Engineer: The target is a sigma factor-like helix-turn-helix DNA-binding protein from Mycolicibacter, possibly just one domain of it. Its sequence is: MTTDDQARLRFDSASSALHRDLTPNRTTVAAALAQLSAEHRTLLHRAYYYGWSTEQIAVDLEIAEGSVKTQLHYALRTLQQTLRDMGPVP

The binder is a 117-residue nanobody, numbered sequentially along the chain, and it starts as: QVQLVESGGGLVQPGGSLRLSCAASRSLDDVIVMGWYRQAPGKERESVASHMILGPTEYADSVKGRFTISRDNAKNTVYLQMNSLKPEDTAVYYCTTRYLGVGEDSWGQGTQVTVSS

This is the structural model for those sequences.
Amino acid sequence: MTTDDQARLRFDSASSALHRDLTPNRTTVAAALAQLSAEHRTLLHRAYYYGWSTEQIAVDLEIAEGSVKTQLHYALRTLQQTLRDMGPVP
Amino acid sequence: QVQLVESGGGLVQPGGSLRLSCAASRSLDDVIVMGWYRQAPGKERESVASHMILGPTEYADSVKGRFTISRDNAKNTVYLQMNSLKPEDTAVYYCTTRYLGVGEDSWGQGTQVTVSS
Repeated sequence: MTTDDQARLRFDSASSALHRDLTPNRTTVAAALAQLSAEHRTLLHRAYYYGWSTEQIAVDLEIAEGSVKTQLHYALRTLQQTLRDMGPVP
Repeated sequence: QVQLVESGGGLVQPGGSLRLSCAASRSLDDVIVMGWYRQAPGKERESVASHMILGPTEYADSVKGRFTISRDNAKNTVYLQMNSLKPEDTAVYYCTTRYLGVGEDSWGQGTQVTVSS
């Protein structure tokens, strides 16, 4: 149900003018983050808002750095897809 | 580990415009922060424009309304459009990026902007 025509409605987000708004709506970003697993949200929060390296995150969460790298890439791709599926933001 | 090459600087009269370009050697798909800093002789380096890809864009008060940061992912390039230039904008301008999970910023070698009659 959720993977449907909304993916098509973001058709013009990628094809919009080259210099369109660089900043997503805060409400839209928050909604997309809420759809991630708690683990992925934590990883993105550390990497994105704290600006931590994968090594710092690995030490903090006591997991292998390779696992952090893999999960961060997956979390970021998932977030980006969710944002595209939600369509353009005013 | 990413190379950033700035261009577009030069000498311009007050009131003029310049657009700085920053070509990145790596795709911008994983960038989380991009920005421009400047340093005038004898002064500390200061942030001019900072953009969090999934967050806010912030400008120094001294450049608000005159400068605009932007990007073109297809060209792996970050831009700074500078309008209504003033002599106090004279500085070396540096492009910066931070990629997801790297933990530190990458910096270009800078491009000189000189605003003078």

Where does it sit?

Analyst: Against the target's helices around Tyr48 and Leu76, and the loop from Gly51 to Ser53. All structures and binding effects here are computed, not measured. Each variant is built on, and compared with, the best design so far.

Engineer: In CDR3, the binder's Gly101 makes a backbone-to-backbone hydrogen bond with the target's Thr54. Does G101D leave predicted affinity intact?

Analyst: No, predicted affinity drops sharply, and no reliable pose emerges. Such a close backbone approach may leave no room for a charged side chain.

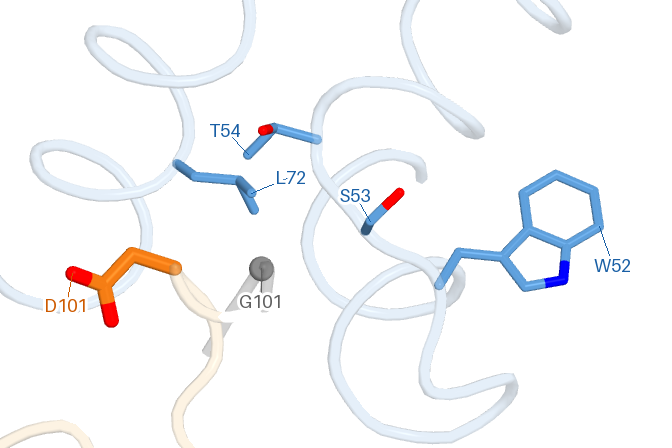
G101D overlaid on the earlier pose near Trp52, Ser53 and Thr54, with the old side chain gray, the new one orange and target residues blue. Each close-up shows one of several predicted models, with close polar atoms joined by dashes; the text goes by what most predictions agree on, which may be fewer bonds.

Engineer: Its neighbor Leu100 rests against the target's Leu44, Ala47, Leu72 and Leu76. Tell me whether L100K gains or loses affinity.

Analyst: It is predicted to lose a great deal, and its placement becomes uncertain. Burying a charge in that hydrophobic patch is probably costly.

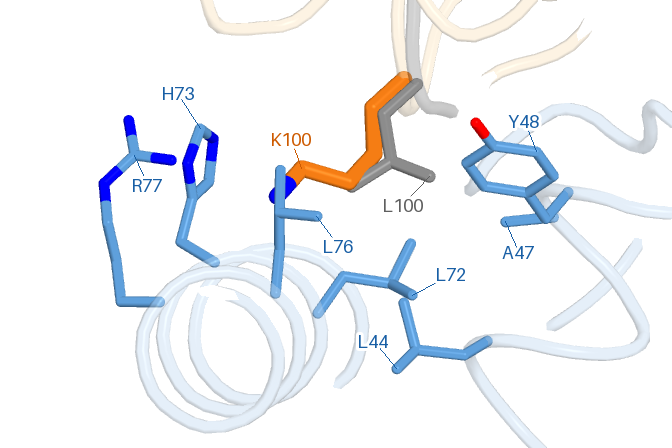
L100K overlaid on the earlier pose among the target's Leu44, Ala47, Leu72 and Leu76.

Engineer: I32V/G55Y/L100F changes that same leucine, plus CDR1's Ile32, which lies against the target's Tyr48, and CDR2's Gly55, which has no steady contact. What would you expect for binding strength?

Analyst: Much weaker predicted binding, with no dependable pose. Phenylalanine may be too bulky for the patch, but the three edits cannot be separated.

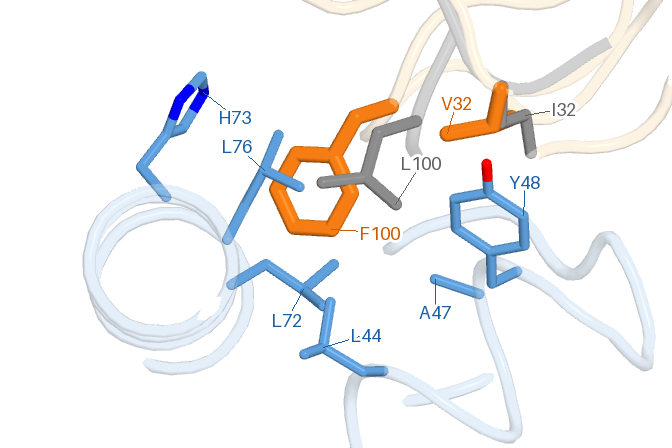
L100F and I32V overlaid on the earlier pose near the target's Tyr48, Leu72 and Leu76.

Engineer: CDR3's Gly103 grazes the target's Gly51, Trp52 and Ser53. Does G103F disrupt association?

Analyst: Yes, severely in the prediction, which settles on no clear pose. The ring may crowd that target loop.

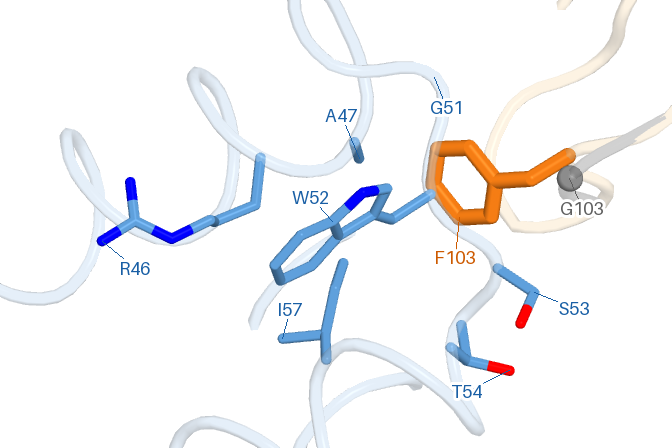
G103F overlaid on the earlier pose beside the target's Gly51, Trp52 and Ser53.

Engineer: The binder's Asp30 brushes the target's His73 and Leu76, Ile53 has a backbone hydrogen bond to Tyr48, and Gly55 has no stable partner. Does D30R/I53V/G55P hurt binding?

Analyst: Yes, predicted binding weakens and the pose is unreliable. Arginine might repel the target's nearby Arg77, or proline might distort CDR2, but no edit is isolated.

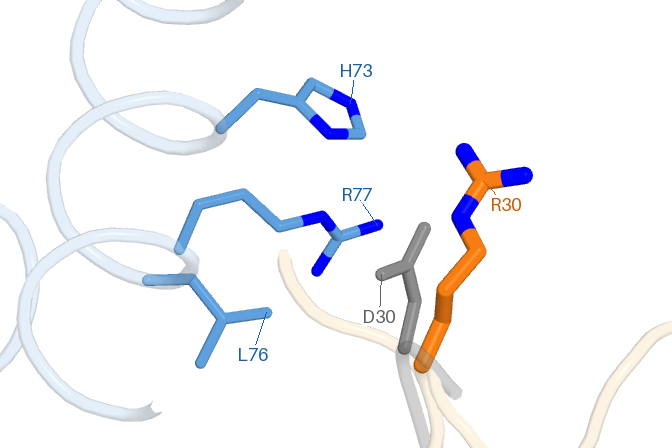
D30R overlaid on the earlier pose near the target's His73, Leu76 and Arg77.

Engineer: Back to Leu100, in the target's Leu44, Ala47, Leu72 and Leu76 patch. Does L100I leave affinity intact?

Analyst: Predicted affinity actually increases, so L100I is carried forward. Ile100 keeps those contacts except Leu44, the binder shifts, and its Asp29 gains a backbone hydrogen bond to the target's Gln80. Staying hydrophobic while branching nearer the backbone may allow a better seat.

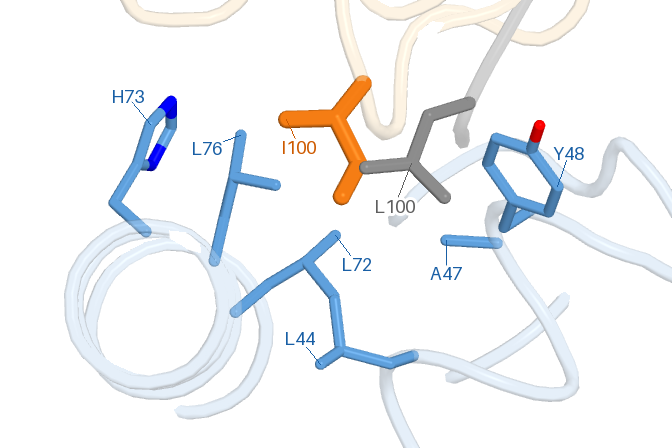
L100I among the target's Ala47, Leu72 and Leu76.

Engineer: The binder's Gly55 now skims the target's Thr23 and Tyr48. Does G55E gain or lose affinity?

Analyst: It gains predicted affinity, and G55E is kept too. The pose moves, but Glu55 only brushes Tyr48 and Tyr49, so the contacts do not explain the gain.

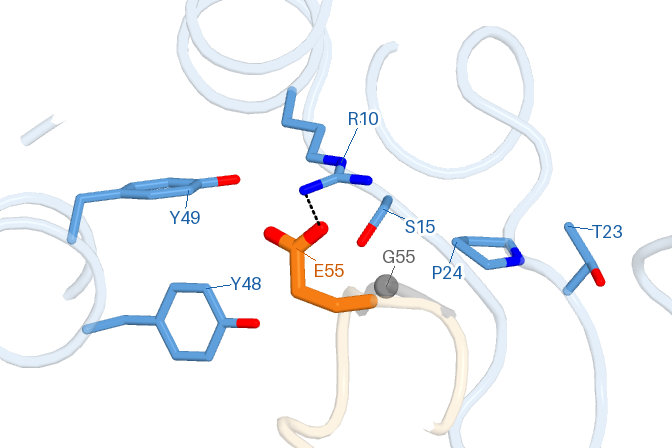
G55E near the target's Thr23, Tyr48 and Tyr49.

Engineer: The binder's Ile32 leans on the target's Tyr48, and Ile53 grazes Tyr48 and Leu76. Leu54 packs against Val29, Tyr48 and Leu79, with a backbone hydrogen bond to Tyr48. What should I32V/I53L/L54M do to binding?

Analyst: Probably weaken it, despite added contacts. In a shifted pose, Val32 adds the target's Leu76, Leu53 packs and hydrogen-bonds with Tyr48, Met54 adds Leu33 and Tyr49, and Glu55 forms a salt bridge with Arg26. Methionine's flexibility might be a cost, but the cause is unclear.

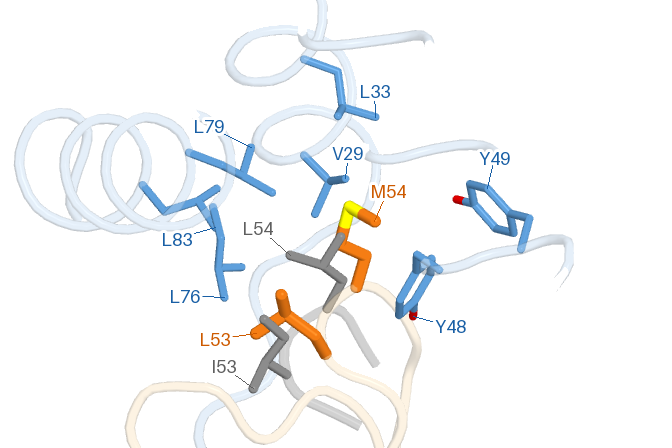
L54M and I53L near the target's Val29, Leu33, Tyr48 and Leu79.

Engineer: I32V/M34A/I53L again changes Ile32, on the target's Tyr48, and Ile53, near Tyr48 and Leu76. CDR1's Met34 has no lasting target contact. Does this disrupt association?

Analyst: No, association is predicted to improve, and all three edits join the best design so far. Val32 stays on Tyr48, Ala34 still lacks steady contact, and Leu53 lightly touches a wider, mostly hydrophobic area including Leu79 and Leu83. As the binder resettles, Leu54 gains Tyr49 and Ile100 gains Tyr48, while Met52 leaves Tyr48. The difference from the previous variant could come from keeping Leu54, adding Ala34, or both.

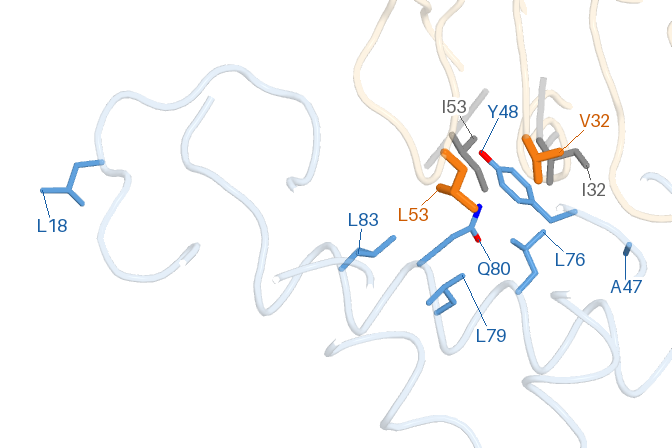
I53L and I32V near the target's Tyr48, Leu76, Leu79 and Leu83.

Engineer: Leu54 now nestles against the target's Val29, Tyr48, Tyr49 and Leu79, keeping its backbone bond to Tyr48. Does L54Y hurt binding?

Analyst: Yes, heavily in the prediction. Tyr54 keeps only Val29 and turns to Pro24 and Leu83, and the binder's Pro56 leaves Thr23. Met52 and Leu53 gain packing on Tyr48 and Glu55 hydrogen-bonds to Tyr49, without compensating. The ring likely does not fit leucine's place.

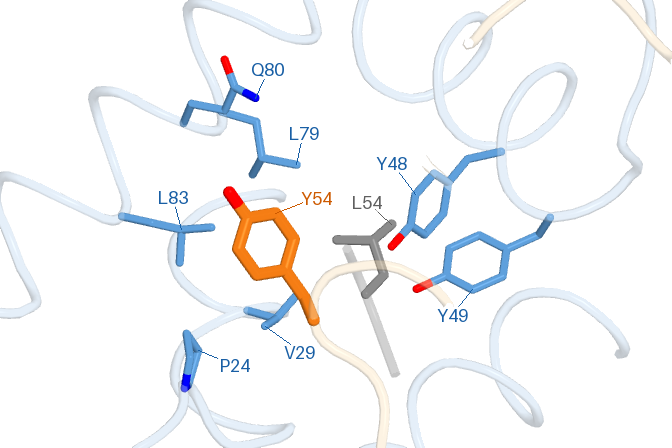
L54Y near the target's Pro24, Val29, Tyr48 and Leu83.

Engineer: Gly103 still lightly touches the target's Gly51 to Ser53 loop. Does G103N preserve affinity?

Analyst: No, predicted affinity drops. Asn103 presses on Ser53, and the shifted binder loses its Asp29 bond to Gln80 and its Pro56 contact with Thr23. Even a modest side chain seems to displace it.

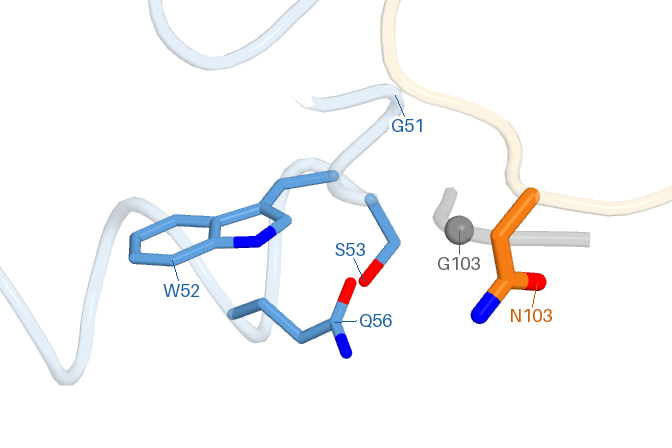
G103N beside the target's Gly51, Trp52 and Ser53.

Engineer: L53Y/G101N/G103S alters Leu53's light contacts around the target's Leu79, the Gly101 that bonds to Thr54, and the Gly103 beside Ser53. Is affinity gained or lost?

Analyst: A large loss is predicted, with no trustworthy pose. Replacing both glycines is a plausible cause, though the tyrosine may contribute.

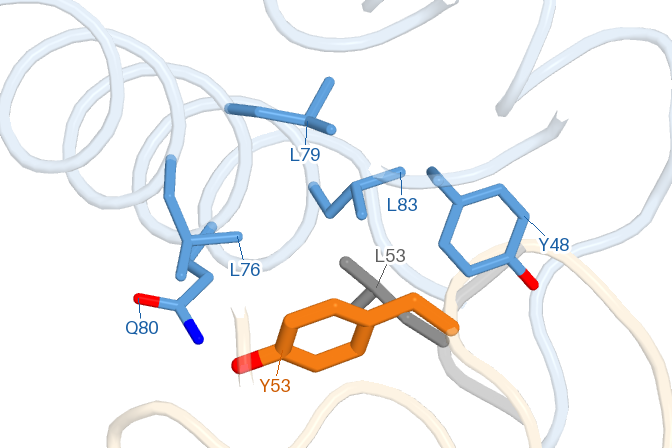
L53Y overlaid on the earlier pose near the target's Tyr48, Leu79 and Leu83.

Engineer: The binder's Val32 sits against the target's Tyr48. What do you expect from V32D?

Analyst: Probably weaker binding. Asp32 still touches Tyr48, and the binder's Arg98 gains a hydrogen bond to that residue's backbone, but Ile100 loses Tyr48 and Pro56 loses Thr23 as the pose changes. A carboxylate likely suits this nonpolar spot poorly.

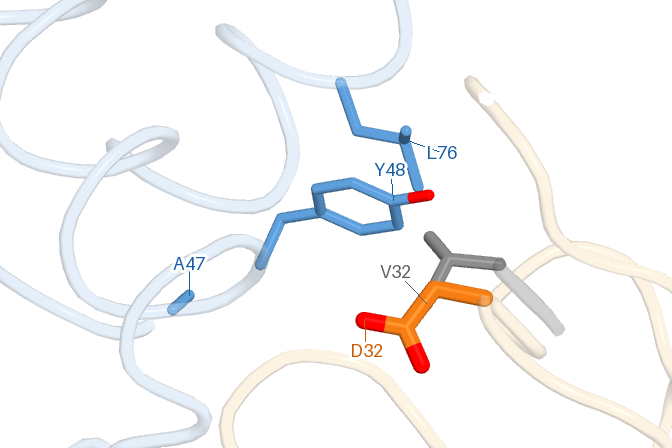
V32D near the target's Ala47, Tyr48 and Leu76.

Engineer: The binder's Asp30 now forms a salt bridge with the target's Arg77. Does D30T disrupt association?

Analyst: No, predicted association is about the same, so Asp30 stays. After a shift, Thr30 rests on His73 and Leu76, Val32 gains Leu76, and Asp29 loses its Gln80 bond. New packing may offset the lost polar contacts.

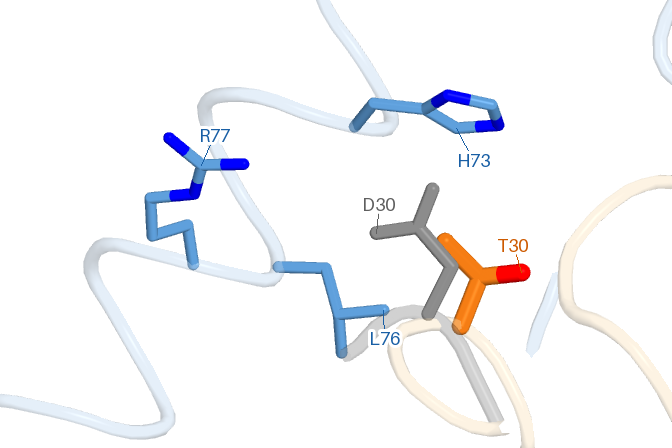
D30T near the target's His73, Leu76 and Arg77.

Engineer: Does G103T, at the glycine skimming the target's Gly51, Trp52 and Ser53, hurt binding?

Analyst: Yes, predicted binding falls steeply. Thr103 meets Ser53, the pose moves, and Ile100 loses Tyr48, although the binder's Asp29 gains a salt bridge with Arg77. A branched side chain may crowd the loop or restrict CDR3's backbone.

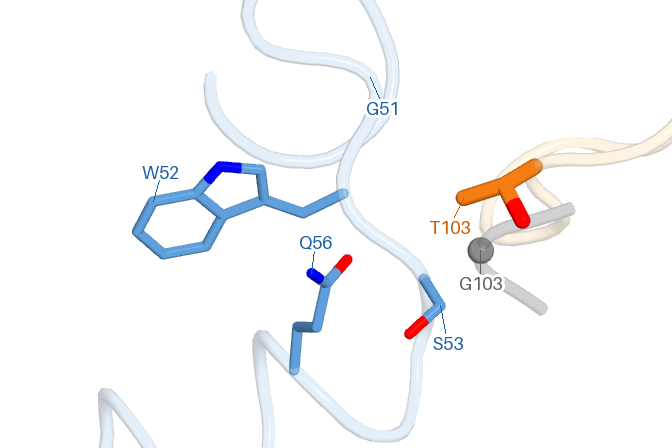
G103T beside the target's Gly51, Trp52 and Ser53.

Engineer: The binder's Leu53 only brushes the target's Pro24, Tyr48, Leu76, Leu79, Gln80 and Leu83. Does L53N leave affinity intact?

Analyst: No, predicted affinity drops sharply. Asn53 grazes just Tyr48 and Gln80, and in the altered pose Leu54 loses Val29, Tyr49 and its backbone bond to Tyr48. A hydrophobic residue here apparently helps position its neighbor.

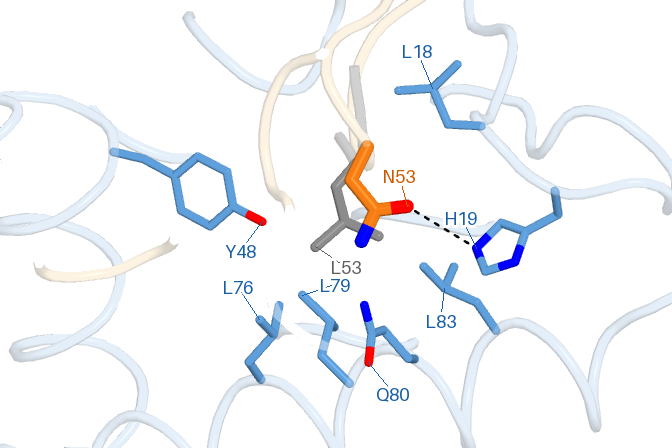
L53N near the target's Tyr48, Leu79 and Gln80.

Engineer: Does G103Y, replacing the glycine at the edge of the target's Gly51 to Ser53 loop, gain or lose affinity?

Analyst: It loses heavily in the prediction, and no convincing pose remains. As with phenylalanine, there is probably too little room.

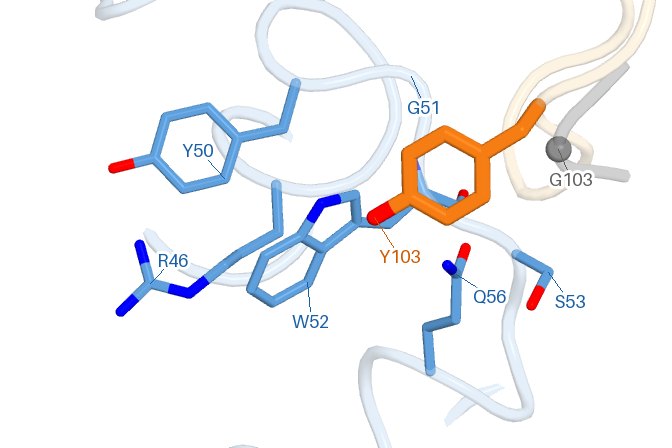
G103Y overlaid on the earlier pose beside the target's Gly51, Trp52 and Ser53.

Engineer: Which design is best overall?

Analyst: The one carrying I32V/M34A/I53L/G55E/L100I. It has a confidently modelled interface and is predicted to bind far better than the start: QVQLVESGGGLVQPGGSLRLSCAASRSLDDVVVAGWYRQAPGKERESVASHMLLEPTEYADSVKGRFTISRDNAKNTVYLQMNSLKPEDTAVYYCTTRYIGVGEDSWGQGTQVTVSS

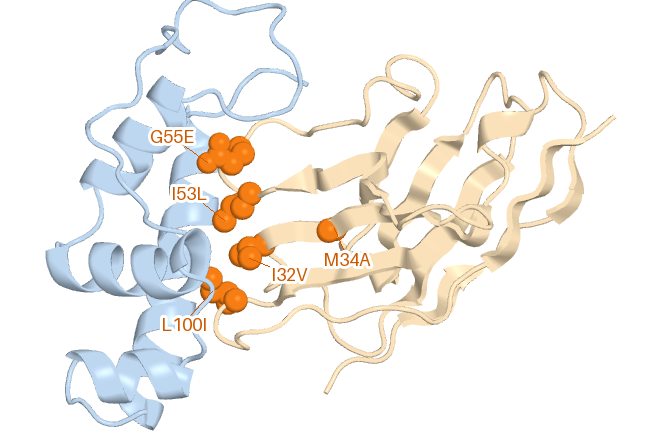
The final complex, with the target pale blue, the binder pale orange and side chains that differ from the start as orange spheres.

Engineer: What does this target want from a binder?

Analyst: The predictions favor aliphatic side chains around the target's Tyr48. The binder's Ile100 covers Ala47, Tyr48, Leu72 and Leu76, while Leu54 covers Val29, Tyr48, Tyr49 and Leu79 and bonds to Tyr48 through its backbone. Val32 and Leu53 support them, and Pro56 rests on the target's Thr23.

They also favor glycine at binder position 101, bonded to the target's Thr54, and at 103, where every replacement fares worse. Glutamate is preferred over glycine at 55, for unclear reasons. The binder's Asp29 and Asp30 reach the target's Gln80 and Arg77, but those bonds appear replaceable.

The predictions argue against charge at binder positions 32 and 100, a polar residue at 53, and an aromatic ring at 54. Extra contacts alone do not signal stronger predicted binding.